The target was a bacterial DUF5615 domain-containing protein.

Target sequence: MSILKIYLNENLSWKISKALRECGYDVVSSHETGMNAEEDDIQFEFAVSEKRAVVTNNFADFVKLCSEYSSSGKDHYGVIFTTKYTTSEIIRRLRILLKTMTAEQLKNQIRWLNEFD

Starting nanobody, numbered sequentially along the chain: QVQLVESGGGVVQPGRSLRLSCAASGSSLDDFFLGWYRQAPGKQRELVASIFVTVGLINYADSVKGRFTISRDNSKNTMYLQMNSLKPEDTAVYYCYALDVSLVGYSPDGDGDYWGQGTQVTVSS

Predicted starting complex, target first:
């Protein structure tokens, strides 16, 4: 059973990834990986290459990428969308997600951070 | 304010079918992420099926692929879950979920989602 690994898209604070790593979770951000200037498809490919679920508030671009992966039979390791929350609220909800979800449950899935309350 | 009301649950024998409905009021669902979730006693709530309405992207849990179909009828503002070849492990309370994607980024609290009250599905012989 694989442990969830997370990639935070650039509109989410790197402080989130730092806080979650201090709790023992495998979380990186676009800022920390130097990906924050890259196009969304390149960021998605990076996250997939590391078997990471993507957390993002960029719905249009990442919904399109999910559709393209589905239609071409390519796997991704989950996309978690969020509405606008404070940094502390994102951390709280991601901790619930990380405690309750497996990597297998998120594979090829779309979820909302909103549902982890 | 959106309200979601599920119906169509019941007690059925294994191998039978049920169709769940989720009727929405208070807004059209055109700009929504829509989902069916289920929770069995003592288990975590899990996603069963979802649709991103604007792009028509549909996802299913592996455990229901080929047996369940999510759909909607715009004229009735209603989402459906057709559940075929039901198994005892499908027994759960089923919830509909709707998140208004058009409001993302405008709410100071980050809310924009709605849950139905749930409908019980029991598959037993």
């Amino acid at each position: 059973m694989s442990i969830l690994k997370i990639y935070l898209n650039e509109n989410l604070s790197w402080k989130i990834s730092k806080a979650l790593r201090e709790c023992g979770y495998d979380v990186v951000s676009s800022h920390e990986t130097g990906m924050n200037a890259e196009e969304d498809d390149i960021q998605f490919e990076f996250a997939v290459s590391e078997k990471r679920a993507v957390v993002t508030n960029n719905f249009a671009d990442f919904v399109k990428l999910c559709s393209e992966y589905s239609s071409s039979g390519k796997d991704h390791y989950g996309v978690i969308f969020t509405t606008k929350y404070t940094t502390s609220e994102i951390i709280r909800r991601l901790r619930i997600l990380l405690k309750t979800m497996t990597a297998e449950q998120l594979k090829n899935q779309i979820r909302w951070l909103n549902e982890f309350d | 304010q959106v309200q979601l009301v599920e119906s169509g649950g019941g007690v059925v024998q294994p191998g039978r079918s049920l169709r769940l409905s989720c009727a929405a009021s208070g807004s059209s669902l055109d700009d929504f992420f829509l989902g069916w979730y289920r929770q069995a006693p003592g288990k975590q709530r899990e996603l069963v099926a979802s649709i991103f309405v604007t792009v028509g992207l549909i996802n299913y849990a592996d455990s229901v692929k080929g047996r369940f179909t999510i759909s909607r009828d715009n004229s009735k503002n209603t989402m459906y879950l057709q559940m075929n070849s039901l198994k005892p492990e499908d027994t759960a309370v089923y919830y509909c979920y709707a998140l208004d994607v058009s409001l993302v980024g405008y709410s100071p609290d980050g809310d924009g989602d709605y849950w139905g009250q749930g409908t019980q599905v029991t598959v037993s012989s």

All structures and binding effects described here were computed, and none was measured.

We began with Phe33His in the nanobody's CDR1, plus Gly105Ser and Pro108Asn in CDR3. Phe33 had packed against the target's Ile110 and Trp112, while the other two only grazed its Lys84. Per the model, these substitutions probably impaired recognition. His33 kept Trp112 but lost Ile110, and neither CDR3 change added a contact. A smaller, more polar ring may have suited that hydrophobic surface less well.

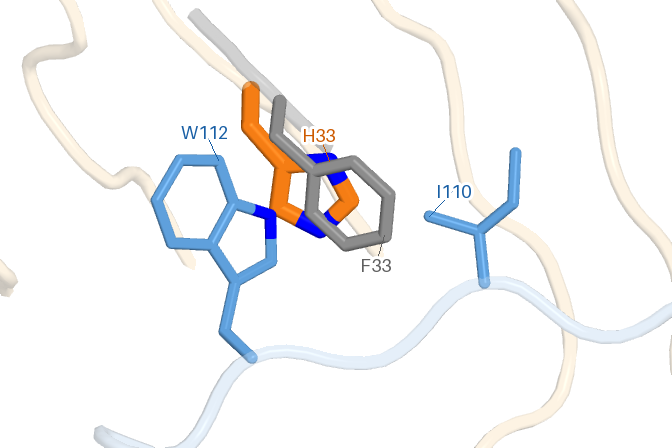
Phe33His beside target Ile110 and Trp112, with the old side chain gray, the new one orange and target residues blue. Dashes in these pictures mark polar contacts in a single prediction; the description keeps to bonds found in a majority of the models.

The second round combined Leu57Glu in CDR2 with Tyr97Ala and Asp111Thr in CDR3. Leu57 had rested on target Cys66, Ser67 and Ile110; the others lay at the fringe, near target Asn114. Predicted binding fell steeply. No reliable complex emerged, so we could only suspect the cost of putting a charge against Ile110 or removing a large aromatic ring.

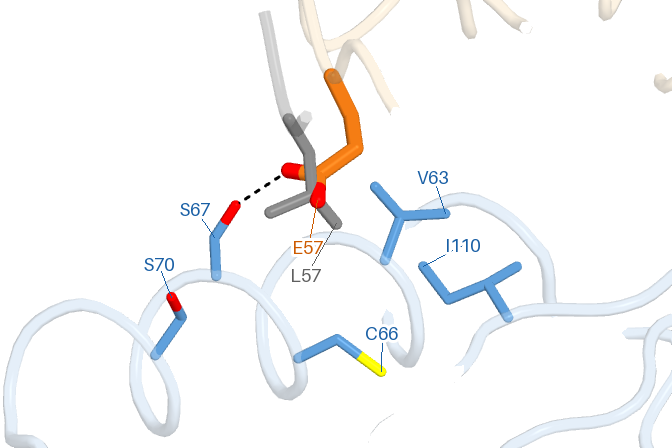
Leu57Glu with target Val63, Cys66, Ser67, Ser70 and Ile110.

Next came Phe33Tyr, Val104Ala and Gly110Ser. Besides the Phe33 contacts, this involved CDR3's Val104, which lay against target Phe59 and Trp112, and Gly110, whose backbone hydrogen-bonded to target Thr83, Lys84 and Asn114. In this variant, the modelled interaction was weakened. Tyr33 held only Trp112, and Ala104 and Ser110 had no stable contacts. Lost packing and lost hydrogen bonds could both have contributed.

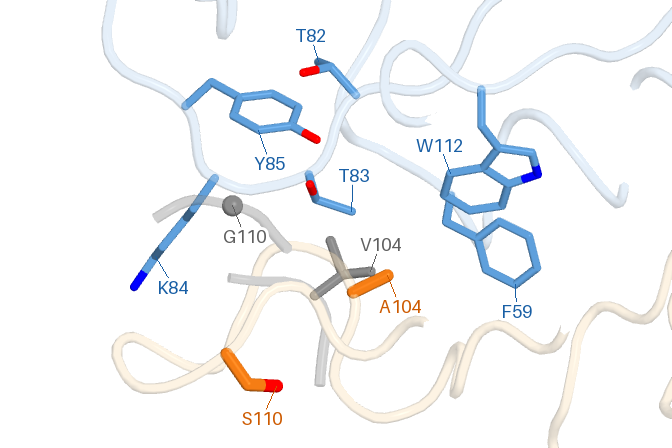
Val104Ala and Gly110Ser near target Phe59, Thr83, Lys84 and Trp112.

Round four brought Leu57Phe and Asn59Asp in CDR2, with Gly110Pro. Leu57 and Gly110 had the contacts just described, and Asn59 brushed target Asn108 and Ile110. The model suggested poorer recognition. It could not place the nanobody with confidence, leaving the cause open, although proline lacks a backbone NH and restricts a loop far more than glycine does.

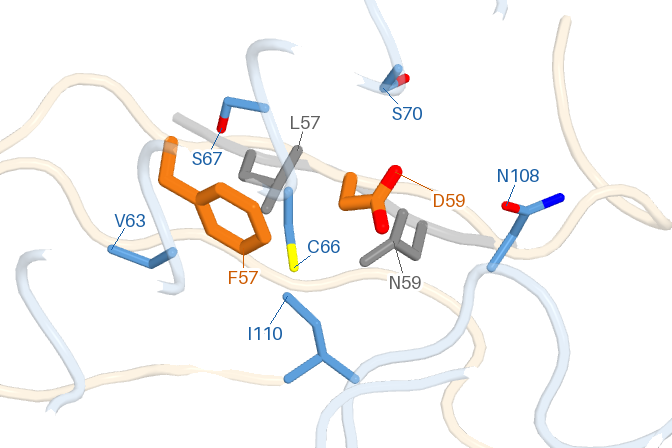
Leu57Phe and Asn59Asp near target Cys66, Ser67, Asn108 and Ile110.

Phe33Val, Val104Gln and Gly110Gln then revisited the nanobody's two contacts flanking target Trp112 and its backbone bonds around target Lys84. The predicted direction was downward. Val33 lost Ile110, Gln104 kept Phe59 but lost Trp112, and Gln110 was disengaged. The nanobody's Phe52 also left target Phe81. Its Asn59 gained packing and a hydrogen bond at target Ile110, apparently too little to compensate.

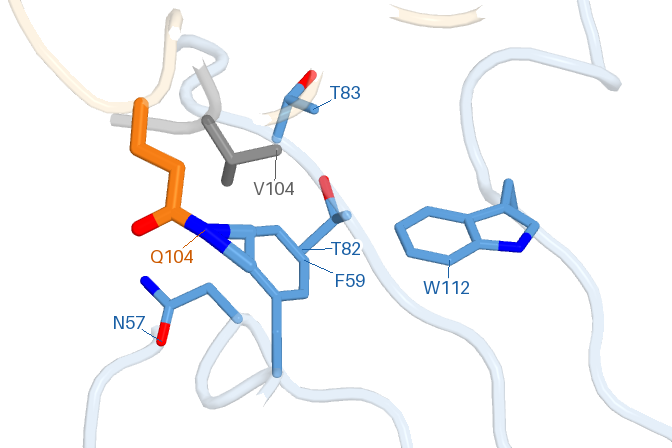
Val104Gln with target Asn57, Phe59, Thr83 and Trp112.

In round six, Phe33Arg and Gly110Ser accompanied Phe52Tyr. Phe52, in CDR2, had nestled among target Val63, Phe81, Ile110 and Trp112. The computed interaction was greatly weakened, and no dependable pose was found. Bringing a charge and a hydroxyl onto this hydrophobic patch was a plausible cause, though Ser110 could have shared the blame.

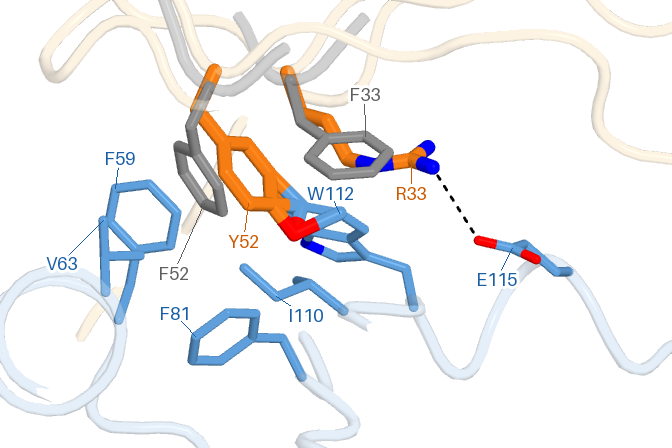
Phe52Tyr and Phe33Arg around target Val63, Phe81, Ile110 and Trp112.

Round seven joined Phe33Tyr and Gly110Ser to Asp111Glu. Asp111 had only skimmed target Thr83, Tyr85 and Asn114. According to the model, recognition probably suffered. The longer Glu111 packed on and hydrogen-bonded to Tyr85, and formed a salt bridge with target Arg93. But Tyr33 again lacked Ile110, Ser110 made no steady contact, and the nanobody's Leu99 left target Asn114. Those losses seemed to outweigh the new polar contacts.

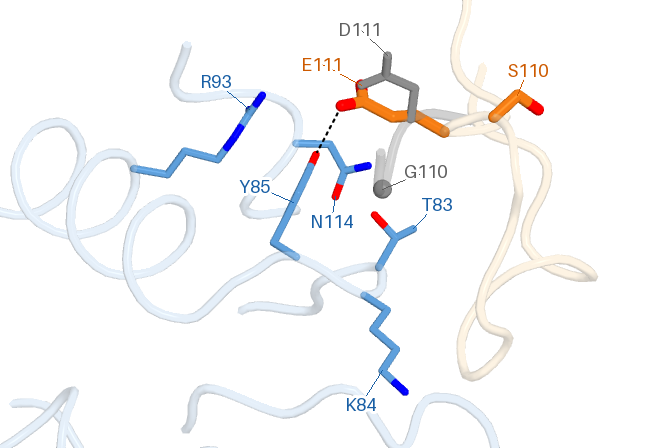
Asp111Glu and Gly110Ser near target Lys84, Tyr85, Arg93 and Asn114.

Round eight tested Phe33Tyr alone, adding a hydroxyl to the ring that touched target Ile110 and Trp112. Predicted binding went down. Tyr33 retained only Trp112, and the nanobody's Leu99 again lost target Asn114. This substitution was therefore costly by itself in the starting sequence, perhaps because the hydroxyl disturbed the neighboring packing.

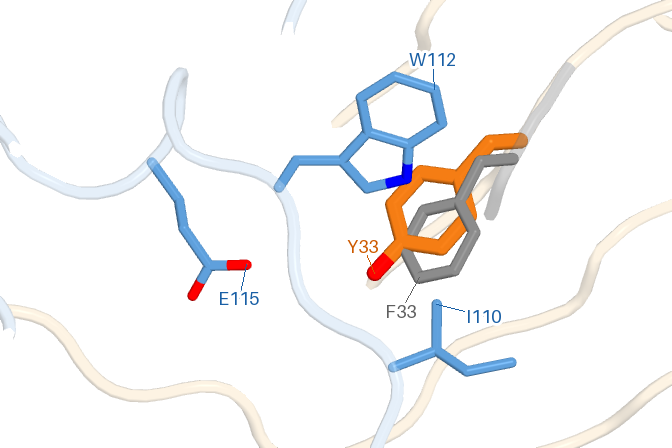
Phe33Tyr with target Ile110, Trp112 and Glu115.

Val104Ala, Ser107Val and Asp113Gly followed, all in CDR3. Val104 had covered target Phe59 and Trp112, while Ser107 lightly touched target Lys84, and Asp113 target Asn114 and Glu115. The modelled interaction was roughly preserved, but the pose shifted. Ala104 and Gly113 were disengaged, while Val107 packed on target Asn57, Thr83 and Lys84. The nanobody's Pro108 gained a backbone bond to Lys84, and its Asp109 a salt bridge. These gains may have balanced the losses, which included framework contacts from Tyr37 to target Glu115 and Gln44 to target Thr100. The starting design remained the parent sequence.

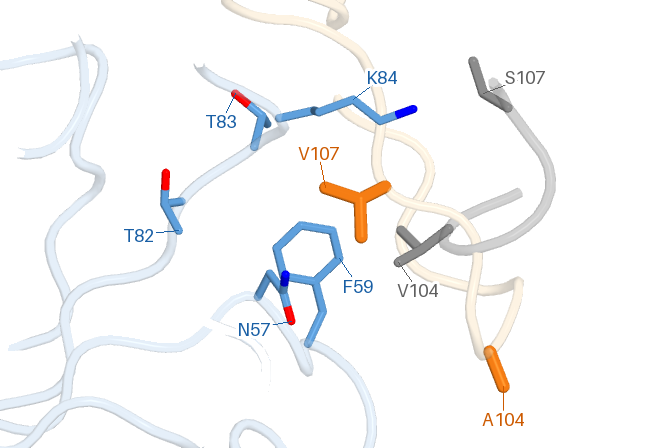
Ser107Val and Val104Ala near target Asn57, Phe59, Thr83 and Lys84, with the old binder overlaid on the new pose.

Round ten was Gly105Leu alone, at a CDR3 position that had scarcely reached target Lys84. Per the model, it probably enhanced recognition greatly. Leu105 packed on target Phe59, and the neighboring Tyr106 gained a backbone hydrogen bond to Lys84, although the nanobody's Val104 left Phe59 and its Phe52 left target Phe81. Leucine probably supplied hydrophobic bulk that neither glycine nor the earlier serine could, and it may have helped settle the loop. This became the parent sequence.

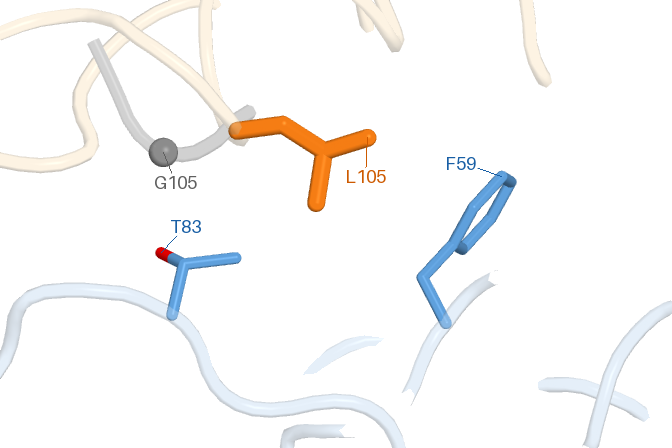
Gly105Leu with target Phe59 and Thr83, the old binder overlaid on the new pose.

On that parent sequence came Gly110Asp, replacing a glycine whose backbone now bonded to target Asn114. The forecast for binding pointed downward. Asp110 found no lasting partner. The nanobody's Asp111 took over the bond to Asn114, but its Tyr106 lost Lys84, suggesting that this loop arrangement depended on glycine's flexibility.

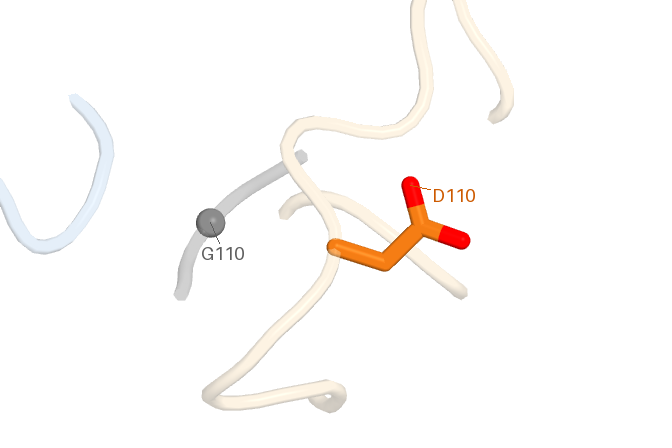
Gly110Asp, with the old binder overlaid on the new pose and no target residue close enough to draw.

Round twelve made three CDR3 substitutions: Tyr106Thr, Asp109Gly and Gly112Val. Tyr106 had its backbone bond to target Lys84, Asp109 grazed Lys84 and Tyr85, and Gly112 had no steady partner. In this variant, the predicted interaction was strengthened. Thr106 gave up its bond, but Gly109 hydrogen-bonded through its backbone to Lys84 and to Asn114, which Gly110 released. Val112 packed on target Thr83. On target Phe59, the nanobody's Val104 returned as Phe52 withdrew. The new glycine may have let the loop lie closer, though no substitution was tested separately. All three entered the parent sequence.

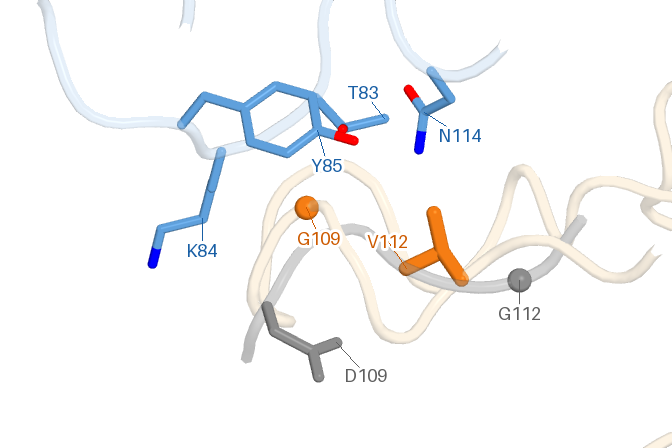
Asp109Gly and Gly112Val with target Thr83, Lys84, Tyr85 and Asn114.

Leu99Thr then changed a CDR3 residue that packed on target Trp112. The model indicated severely impaired recognition. Thr99 still touched Trp112, while hydrogen bonds from the nanobody's Asn59 to target Asn108 and from Gly109 to target Asn114 disappeared. These changes did not fully explain so large a drop; the shorter, more polar side chain perhaps filled the space poorly.

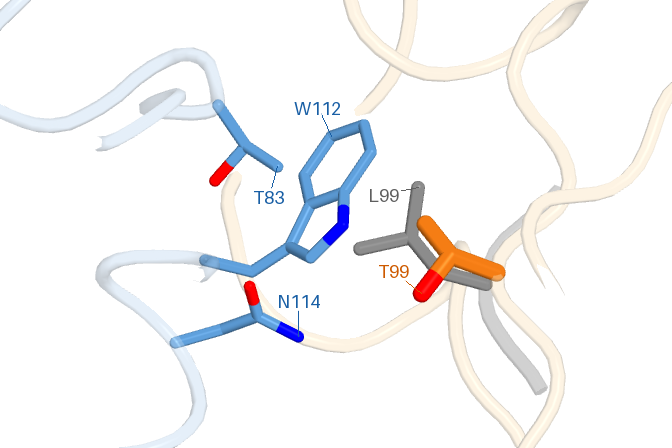
Leu99Thr with target Thr83, Trp112 and Asn114.

Round fourteen combined Phe52Trp, Val101Ser and Gly110Ala. Phe52 had contacted target Val63, Phe81 and Trp112, CDR3's Val101 lay on target Phe59 and Trp112, and Gly110 just reached target Tyr85. Predicted binding dropped sharply. Trp52 kept its contacts and added target Ile110, and Ala110 behaved like the glycine. Ser101, however, lost both aromatic partners, and the nanobody's Asn59 lost its bond to target Asn108. Stripping hydrophobic cover from those rings seemed the likeliest cause, although crowding by Trp52 remained possible.

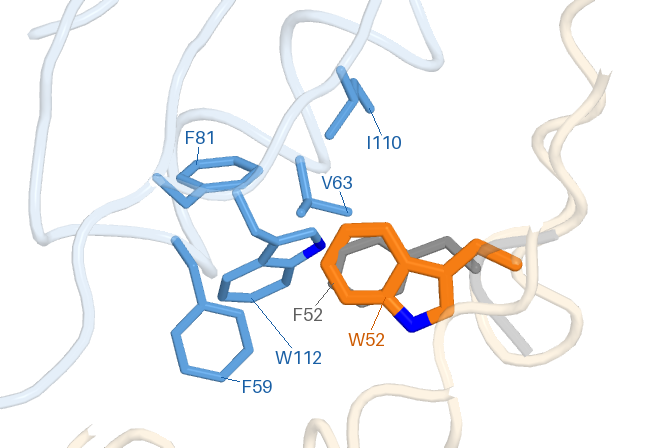
Phe52Trp among target Phe59, Val63, Phe81, Ile110 and Trp112.

Next were Phe33Tyr, Val55Thr and Val101Leu. Phe33 had packed on target Ile110 and Trp112, CDR2's Val55 on target Val63, and Val101 on target Phe59 and Trp112. The computed interaction was strengthened. Tyr33 again held only Trp112, while Thr55 and Leu101 kept their predecessors' partners. The nanobody's Leu57 gained Val63, and its Leu105 moved from Phe59 to target Asn57. The larger Leu101 may have covered the aromatic rings more fully. Because Phe33Tyr had been unfavorable alone, it was either outweighed here or better accommodated in this background. All three were carried into the parent sequence.

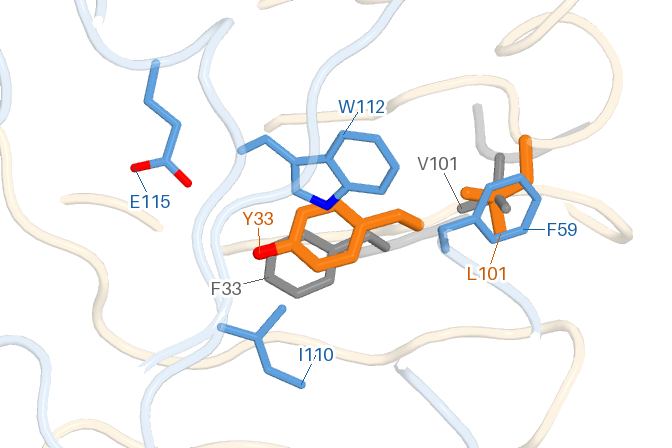
Phe33Tyr and Val101Leu near target Phe59, Ile110, Trp112 and Glu115.

Round sixteen returned to Gly110Asp, with the glycine now only grazing target Tyr85. Per the model, recognition was probably left about intact. Asp110 hydrogen-bonded to Tyr85 and formed a salt bridge with target Arg93, while the nanobody's Gly109 lost a backbone bond to target Thr83. Unlike in round eleven, position 110 no longer anchored the loop, which may explain its tolerance. The parent sequence was unchanged.

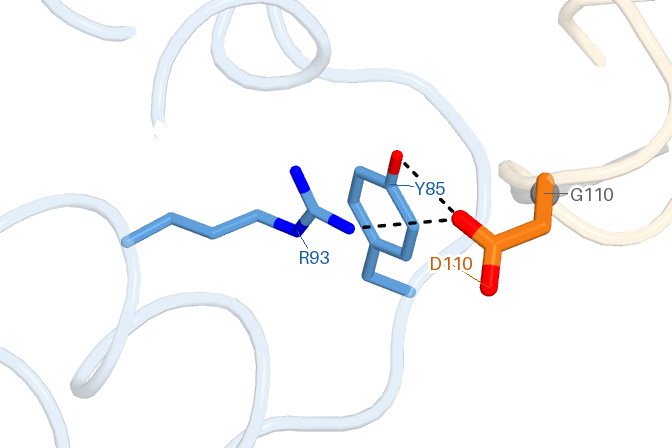
Gly110Asp with target Tyr85 and Arg93.

The best design was thus the one from round fifteen, carrying Phe33Tyr, Val55Thr, Val101Leu, Gly105Leu, Tyr106Thr, Asp109Gly and Gly112Val. It had a confidently modelled interface and was predicted to bind far better than the starting nanobody.

Final sequence: QVQLVESGGGVVQPGRSLRLSCAASGSSLDDFYLGWYRQAPGKQRELVASIFVTTGLINYADSVKGRFTISRDNSKNTMYLQMNSLKPEDTAVYYCYALDLSLVLTSPGGDVDYWGQGTQVTVSS

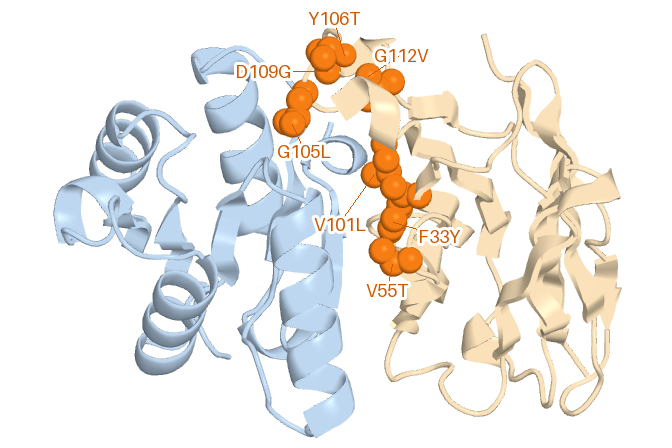
The whole final complex, with the target pale blue, the binder pale orange and side chains differing from the start as orange spheres.

The predictions favored, above all, hydrophobic cover for the target's Trp112 and the neighboring Phe59, Val63, Phe81 and Ile110. On the nanobody, that meant aromatic rings at 33 and 52, leucine at 99, and aliphatic side chains at 57, 101 and 104. Leucine at 105 gave the clearest single gain. Framework residues Tyr37, Gln44 and Leu47 completed the interface at target Glu115, Thr100 and Arg111, respectively, but were never varied.

Along the target's Thr83, Lys84 and Asn114, the predictions favored backbone hydrogen bonds from a CDR3 glycine, first at 110 and later at 109, with Val112 packing alongside. They argued against replacing a glycine while it served as that anchor, against shorter, polar residues at 99 or 101, and, less directly, against charges on the hydrophobic patch. Variants with a salt bridge to target Arg93 or Lys84 showed no net gain, so the modelled preference was for close nonpolar packing and a loop able to lay its backbone against the target.